# Nanobody edits against a RelE/StbE toxin

An arginine ends the target's sequence, a long, positively charged side chain on a terminal loop. The target is a bacterial type II toxin-antitoxin mRNA interferase of the RelE/StbE family, and the binder is a nanobody.

Target sequence: MSPRFERQLKRFYRRNPQLRQRVRETFRSLELDPFQPRLRLHALRGNFEGFHAVRIDYSNRIILTLRIETKSIRLIDIGSHDEVYR

Starting nanobody: QVQLVESGGGLVRTGGSLRLSCAASGSSDSIDFAKWYRQAPGLQREWIATILDGDPSAYASSVEGRFTGSRENEETVYLYLNNLEPEDTAVYYCEVFISEDSRNYWGQGTQVTVSS

In silico complex, binder last:
Amino acid sequence: MSPRFERQLKRFYRRNPQLRQRVRETFRSLELDPFQPRLRLHALRGNFEGFHAVRIDYSNRIILTLRIETKSIRLIDIGSHDEVYR
Amino acid sequence: QVQLVESGGGLVRTGGSLRLSCAASGSSDSIDFAKWYRQAPGLQREWIATILDGDPSAYASSVEGRFTGSRENEETVYLYLNNLEPEDTAVYYCEVFISEDSRNYWGQGTQVTVSS
């Protein structure tokens, strides 16, 4: 887990304490299979070009790197749709 | 007014290396995101790197392992180009986002030419 993600996760939990369980379920889903349709994995454009996002709920996303060759994922950021698509 | 100054381009032989820099001037605010692009003659502009503060950067597959981005400070971003090939010949552009301005800024580009 990157230092950036740890900072952003702490801030996200402070702003959205009710979403702790949903975020943990999203982490478990990512560990099992990041390509599950419910995660809605997709490439980002704009400031996060080169990164991907998965869905937590209607309003919130996790930003990550995905390297298919090594099947590795690094969590980068967590936040609202507006912050991700800025 | 913020202005970006790109530098570090030039002529280099195959296998050589260059360091490109992108410096924001005219603002005391820090760069939040920096992106590098390149455009070869007759081709569309290609995204090649996104540089974050203190975290993993992202790279296009065509340059992964050969190019490395870093930040010198809050106002300057580097792109290290290693093991250059003639196909890397292009004008290289930097785009930065400064959140205090809520704006993206572009440089005018720096030419990289890789000879055989």

Every structure and outcome here is a computer prediction, not a measurement. Numbering runs sequentially along each chain, with no antibody scheme. Residues belong to the binder unless marked as the target's.

## Trial 1

With glycine in place of Asp55 (CDR2) and glutamate in place of Asn104 (CDR3), predicted binding weakens. Neither the start nor the variant docks convincingly, so contacts cannot explain the difference. The start stays.

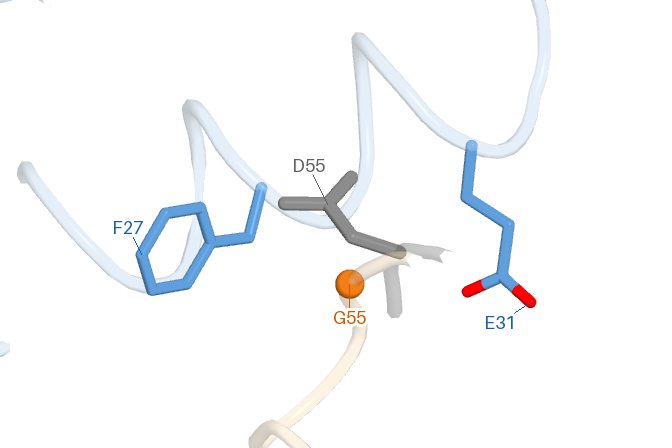
Glycine in place of Asp55 near target Phe27 and Glu31, with the old binder overlaid on the new pose (old side chain gray, new orange, target blue). Each close-up shows one of several predicted models, with close polar atoms joined by dashes; the text counts only contacts that most of the models share.

## Trial 2

With tryptophan in place of both Phe33 (CDR1) and Leu52 (CDR2), and phenylalanine in place of Ser57, predicted engagement fades. These bulkier side chains yield no reliable pose either, and the start is kept.

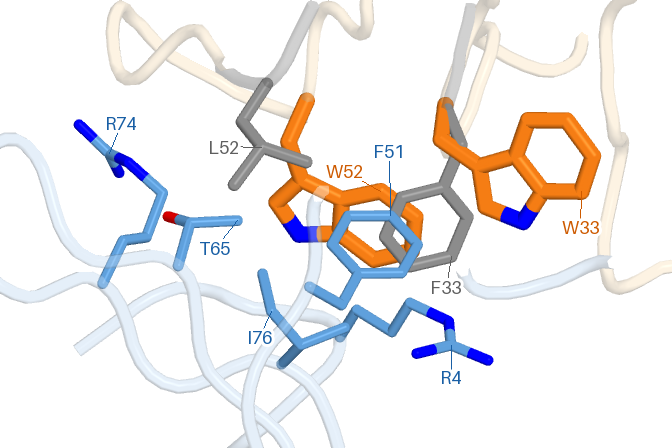
Tryptophans in place of Leu52 and Phe33 near target Arg4, Phe51 and Ile76, with the old binder overlaid.

## Trial 3

Modeling suggests that, with isoleucine in place of Phe33 and arginine in place of Glu100 (CDR3), the binder gains affinity. A credible pose appears, with Ile33 against the target's loop residues Asn47 and Phe48, while Arg100 makes no lasting contact. The smaller hydrophobic side chain may fit this loop better, though neither edit is tested alone. This becomes the best design so far.

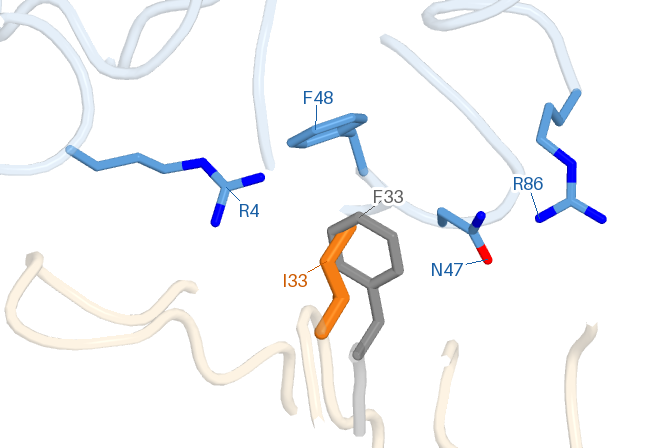
Isoleucine in place of Phe33, with target Arg4, Asn47, Phe48 and Arg86.

## Trial 4

With arginine in place of Asp32 (CDR1) and aspartate in place of Thr50 (CDR2), predicted binding weakens sharply. No dependable pose remains. Asp32 had formed a salt bridge with target Arg4, and Thr50 had hydrogen-bonded to the backbone of target Glu49 and touched target Phe51. Each edit plausibly brings like charges together, and both are dropped.

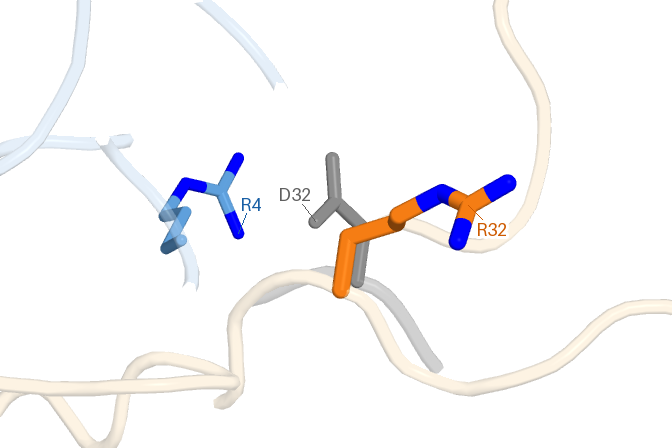
Arginine in place of Asp32, overlaid on the earlier pose near target Arg4.

## Trial 5

The variant with isoleucine in place of Ser102 (CDR3) loses much of its predicted engagement. Its pose becomes uncertain, although Ser102 had no stable contact to lose. A bulky, branched residue may distort the loop. The serine stays.

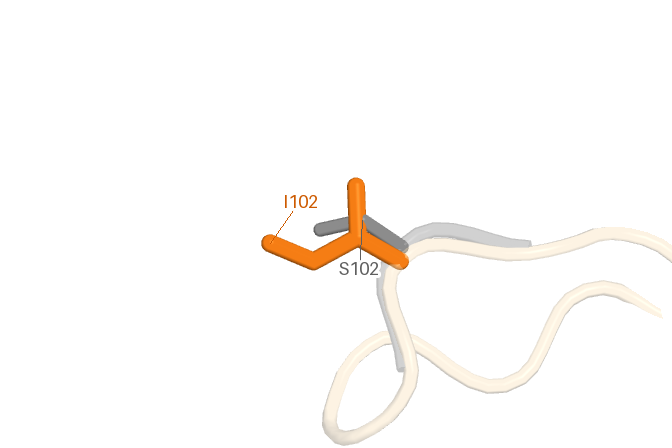
Isoleucine in place of Ser102, overlaid on the earlier pose, with no target residue close enough to draw.

## Trial 6

Modeling suggests that, with histidine in place of Thr50, aspartate in place of Phe97 (CDR3) and serine in place of Asn104, the binder loses much of its affinity. It no longer docks reliably. Besides Thr50's contacts, it gives up Phe97's packing against target Asn47 and Arg86, and Asn104's hydrogen bond to target Asn47. Any of these losses could be responsible, and all three edits are discarded.

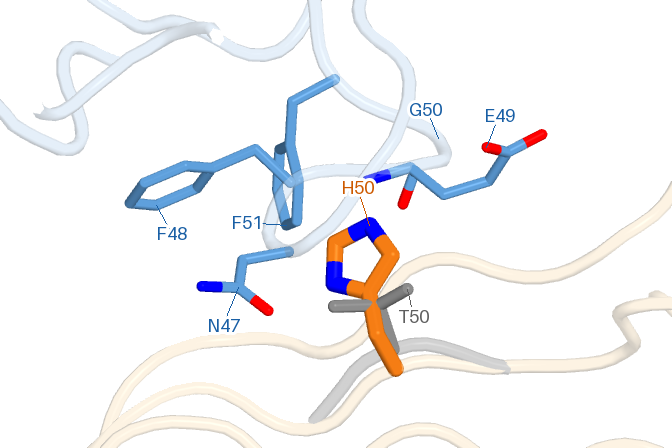
Histidine in place of Thr50, overlaid on the earlier pose beside the target loop from Asn47 to Phe51.

## Trial 7

With arginine in place of Ser99 (CDR3), predicted binding improves. The serine had no persistent partner, whereas Arg99 lies against target Arg86, which Ile33 now reaches too. Arginines can stack despite their shared charge, and the added packing apparently outweighs the repulsion. Arg99 is carried forward.

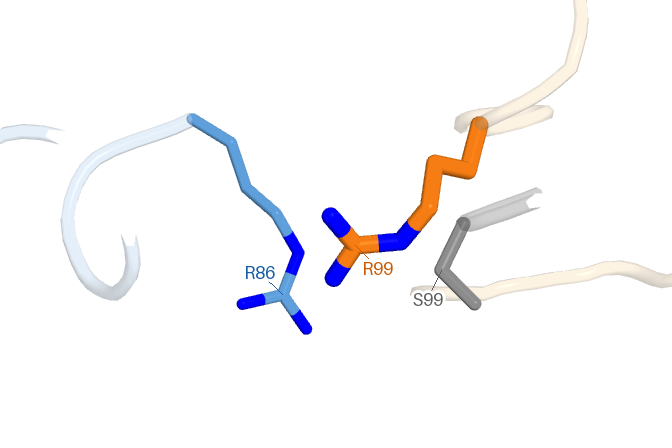
Arginine in place of Ser99, with target Arg86.

## Trial 8

With serine in place of Gly54 (CDR2), alanine in place of Arg99 and glycine in place of Ser102, predicted engagement falls steeply. The pose becomes unreliable. Only Arg99 had consistently touched the target, so shortening it is a plausible but unproven cause. None of the edits is kept.

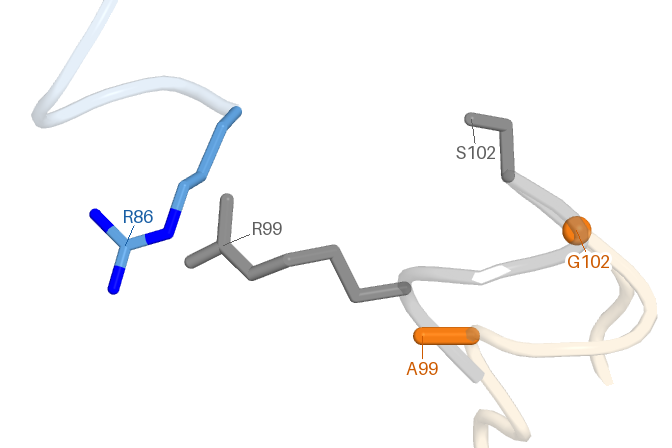
Alanine in place of Arg99 and glycine in place of Ser102, with target Arg86.

## Trial 9

Modeling suggests that, with serine in place of Asp29 (CDR1), isoleucine in place of Pro56 (CDR2) and lysine in place of Arg99, the binder retains about the same affinity. Pro56 touched target Arg74 and Ile76, while Ile56 touches target Arg4, Phe51 and Ile76. Lys99 still meets target Arg86, and position 29 stays out of contact.

Lys35 gains a salt bridge to target Glu49, but Asp32's bridge to target Arg86 and Ile33's packing there disappear. Gains and losses may cancel, and the best design so far stands.

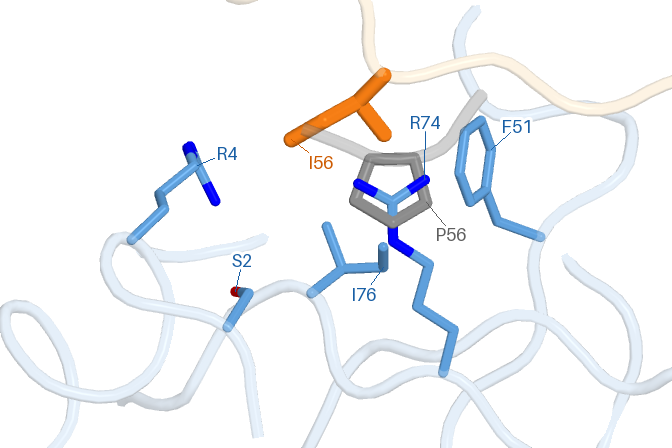
Isoleucine in place of Pro56, with target Arg4, Phe51, Arg74 and Ile76.

## Trial 10

With glycine in place of both Ser28 (CDR1) and Ser102, tyrosine in place of Pro56 and alanine in place of Ser57, predicted binding improves. Tyr56 spans target Arg4, Phe51, Ile76 and Asp77, a mixed patch that should suit an aromatic ring with a polar tip. Position 57 still only grazes target Phe51 and Thr65, and neither glycine makes a lasting contact.

Lys35 gains the salt bridge to target Glu49, while Ile33 leaves target Arg86. The tyrosine is the likeliest contributor, but it is not isolated. All four edits are kept.

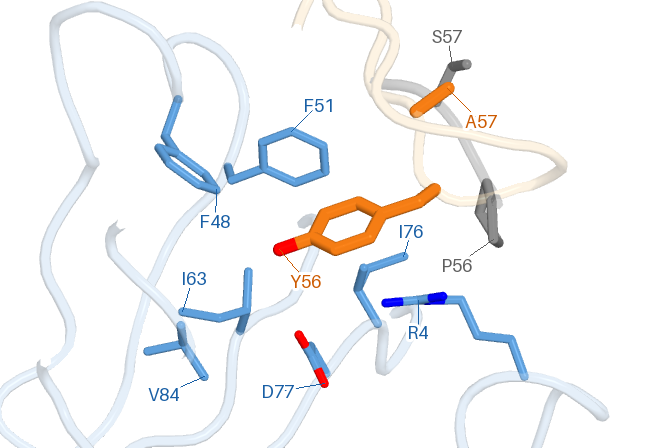
Tyrosine in place of Pro56 and alanine in place of Ser57 near target Arg4, Phe51, Ile76 and Asp77, with the old binder overlaid.

## Trial 11

The variant with glutamate in place of Gly54 shows stronger predicted engagement. Neither residue holds a contact, so the effect looks indirect: Asp55 gains salt bridges to the target's helical Arg4 and Arg7, while Asp53 loses its bridge to target Arg4. The loop may have shifted to present Asp55 better. Glu54 is carried forward.

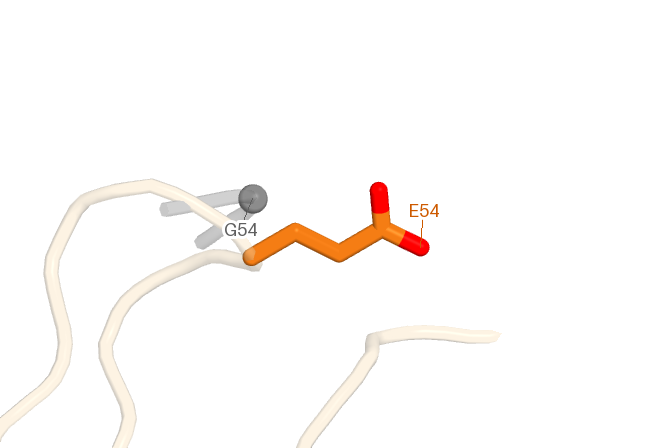
Glutamate in place of Gly54, with no target residue close enough to draw.

## Trial 12

Modeling suggests that, with serine in place of Thr50, aspartate in place of Tyr59 (CDR2), leucine in place of Phe97 and glutamine in place of Arg99, affinity drops greatly. Ser50 and Leu97 preserve their predecessors' contacts, and Asp59 trades a backbone hydrogen bond with target Arg67 for a salt bridge. Gln99 loses Arg99's packing and hydrogen bond to target Arg86.

Lys35 also parts from target Glu49, and Leu52 from target Phe48. New CDR2 contacts with target Arg4 and Arg74 apparently do not compensate. The edits are dropped.

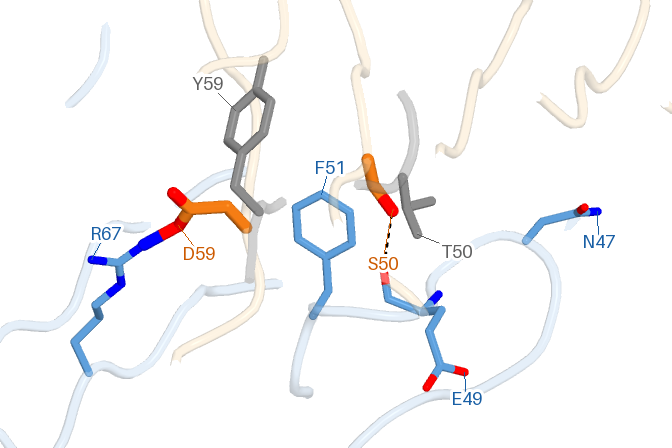
Serine in place of Thr50 and aspartate in place of Tyr59, with target Asn47, Glu49, Phe51 and Arg67.

## Trial 13

With glutamate in place of Asp53 (CDR2), predicted binding holds steady. The aspartate had no stable partner, and the longer acid merely brushes target Arg4. The edit is not adopted here.

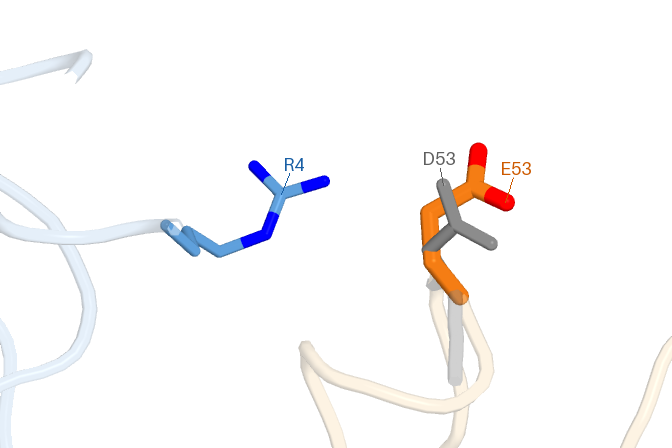
Glutamate in place of Asp53, with target Arg4.

## Trial 14

The predicted engagement of the variant with arginine in place of Asp101 (CDR3) remains about level. Neither side chain settles against the target, and Asp32's salt bridge to target Arg86 disappears at no evident cost. The best design so far is unchanged.

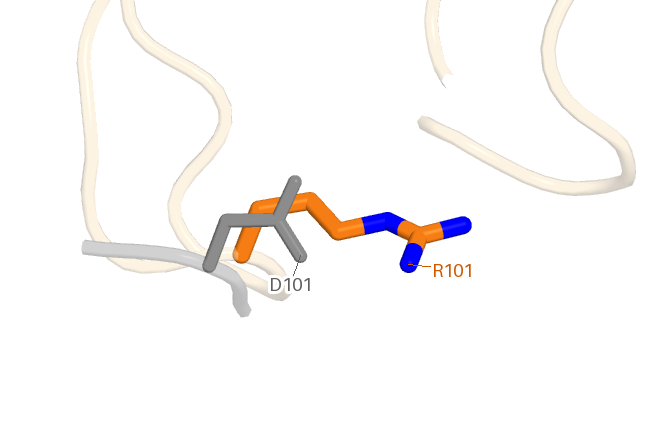
Arginine in place of Asp101, with no target residue close enough to draw.

## Trial 15

Modeling suggests that, with lysine in place of Tyr59, the binder suffers a large loss of affinity. The backbone hydrogen bond to target Arg67 goes, along with Lys35's packing on target Glu49 and both of Asp55's salt bridges. Designs with either charge here fare badly, so the tyrosine may support CDR2's placement in a way that charge repulsion alone does not explain. Tyr59 stays.

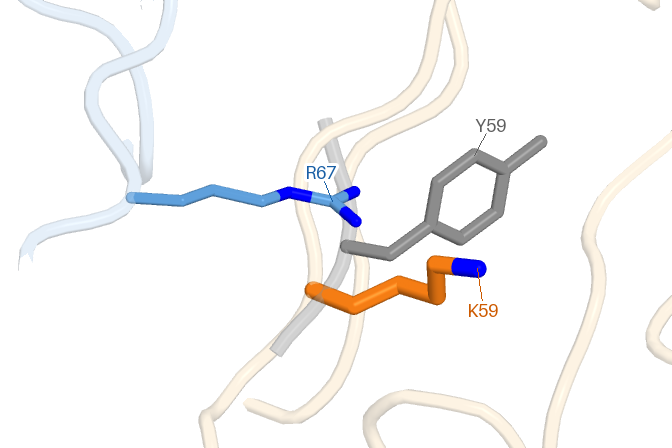
Lysine in place of Tyr59, with target Arg67.

## Trial 16

With glutamate in place of Asp55 and isoleucine in place of Ala58 (CDR2), predicted binding weakens severely. No trustworthy pose survives. Asp55 had bridged target Arg4 and Arg7, and Ala58 had rested against target Gly50 and Phe51. Isoleucine may crowd that close fit, or the longer acid may misplace its charge. Both edits are discarded.

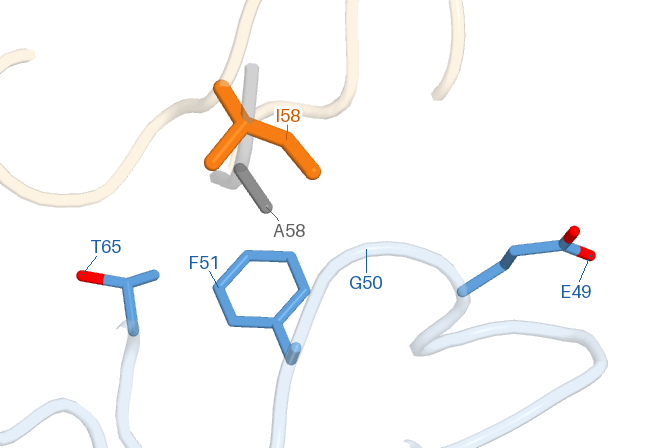
Isoleucine in place of Ala58, with target Glu49, Gly50, Phe51 and Thr65.

## Trial 17

With arginine in place of both Leu52 and Asp101, and glutamate in place of Asp53, predicted engagement intensifies. Leu52 packed against target Phe48 and Phe51. Arg52 keeps the first contact and reaches far enough to hydrogen-bond with the backbone of target Arg86. Tyr56 also picks up target Phe48, while Asp32 loses its bridge to target Arg86.

Glu53 and Arg101 make no lasting contacts, and each was neutral alone, which points to Arg52 as the likely driver. All three edits are kept.

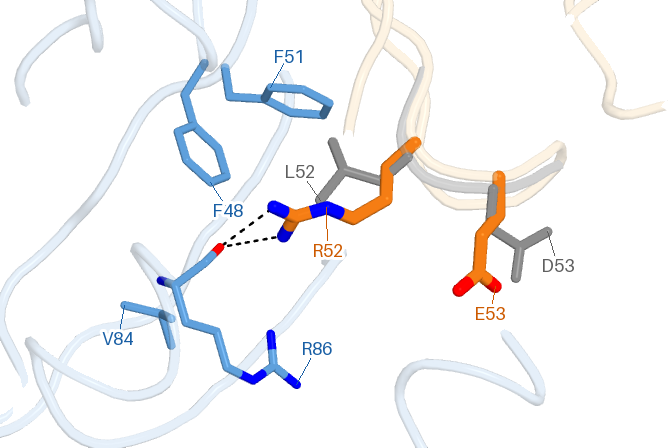
Arginine in place of Leu52 and glutamate in place of Asp53, with target Phe48, Phe51, Val84 and Arg86.

## The resulting design

Trial 17 gives the best design overall, with a confidently modeled interface and far better predicted binding than the start.

Final nanobody: QVQLVESGGGLVRTGGSLRLSCAASGSGDSIDIAKWYRQAPGLQREWIATIREEDYAAYASSVEGRFTGSRENEETVYLYLNNLEPEDTAVYYCEVFIRRRGRNYWGQGTQVTVSS

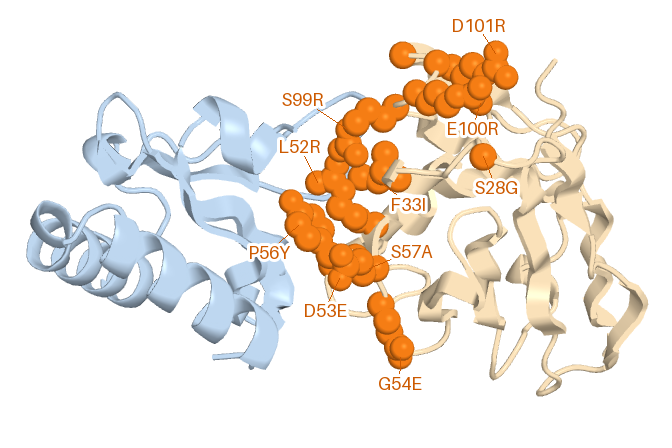
The final complex, with the target pale blue, the binder pale orange and side chains that differ from the start as orange spheres.

## What the predictions favor

The target's loop from Gly46 to Phe51 carries much of the interface. The predictions favor hydrophobic packing from Ile33 and Phe97 around target Asn47, with a hydrogen bond from Asn104. Target Glu49 takes a positive charge from Lys35, a backbone hydrogen bond from the small, polar Thr50, and packing from framework Trp47. Little Ala58 fits against target Gly50 and Phe51.

Beside that loop, they favor an aromatic residue at position 56 to cover the target's phenylalanines and Ile76, and an arginine at 52 to reach the backbone of target Arg86. Acids answer other target arginines: Asp55 pairs with target Arg4, and framework Glu64 with target Arg67. Tyr59 and a long basic residue at 99 are worth keeping, although neither is among the final contacts.

The clearest things to avoid are lysine at 59 and isoleucine at 102, each costly alone. Reversing the charge at 32, putting aspartate or histidine at 50, shortening 99 and enlarging 55 or 58 are also suspect, but each was tried only alongside other edits.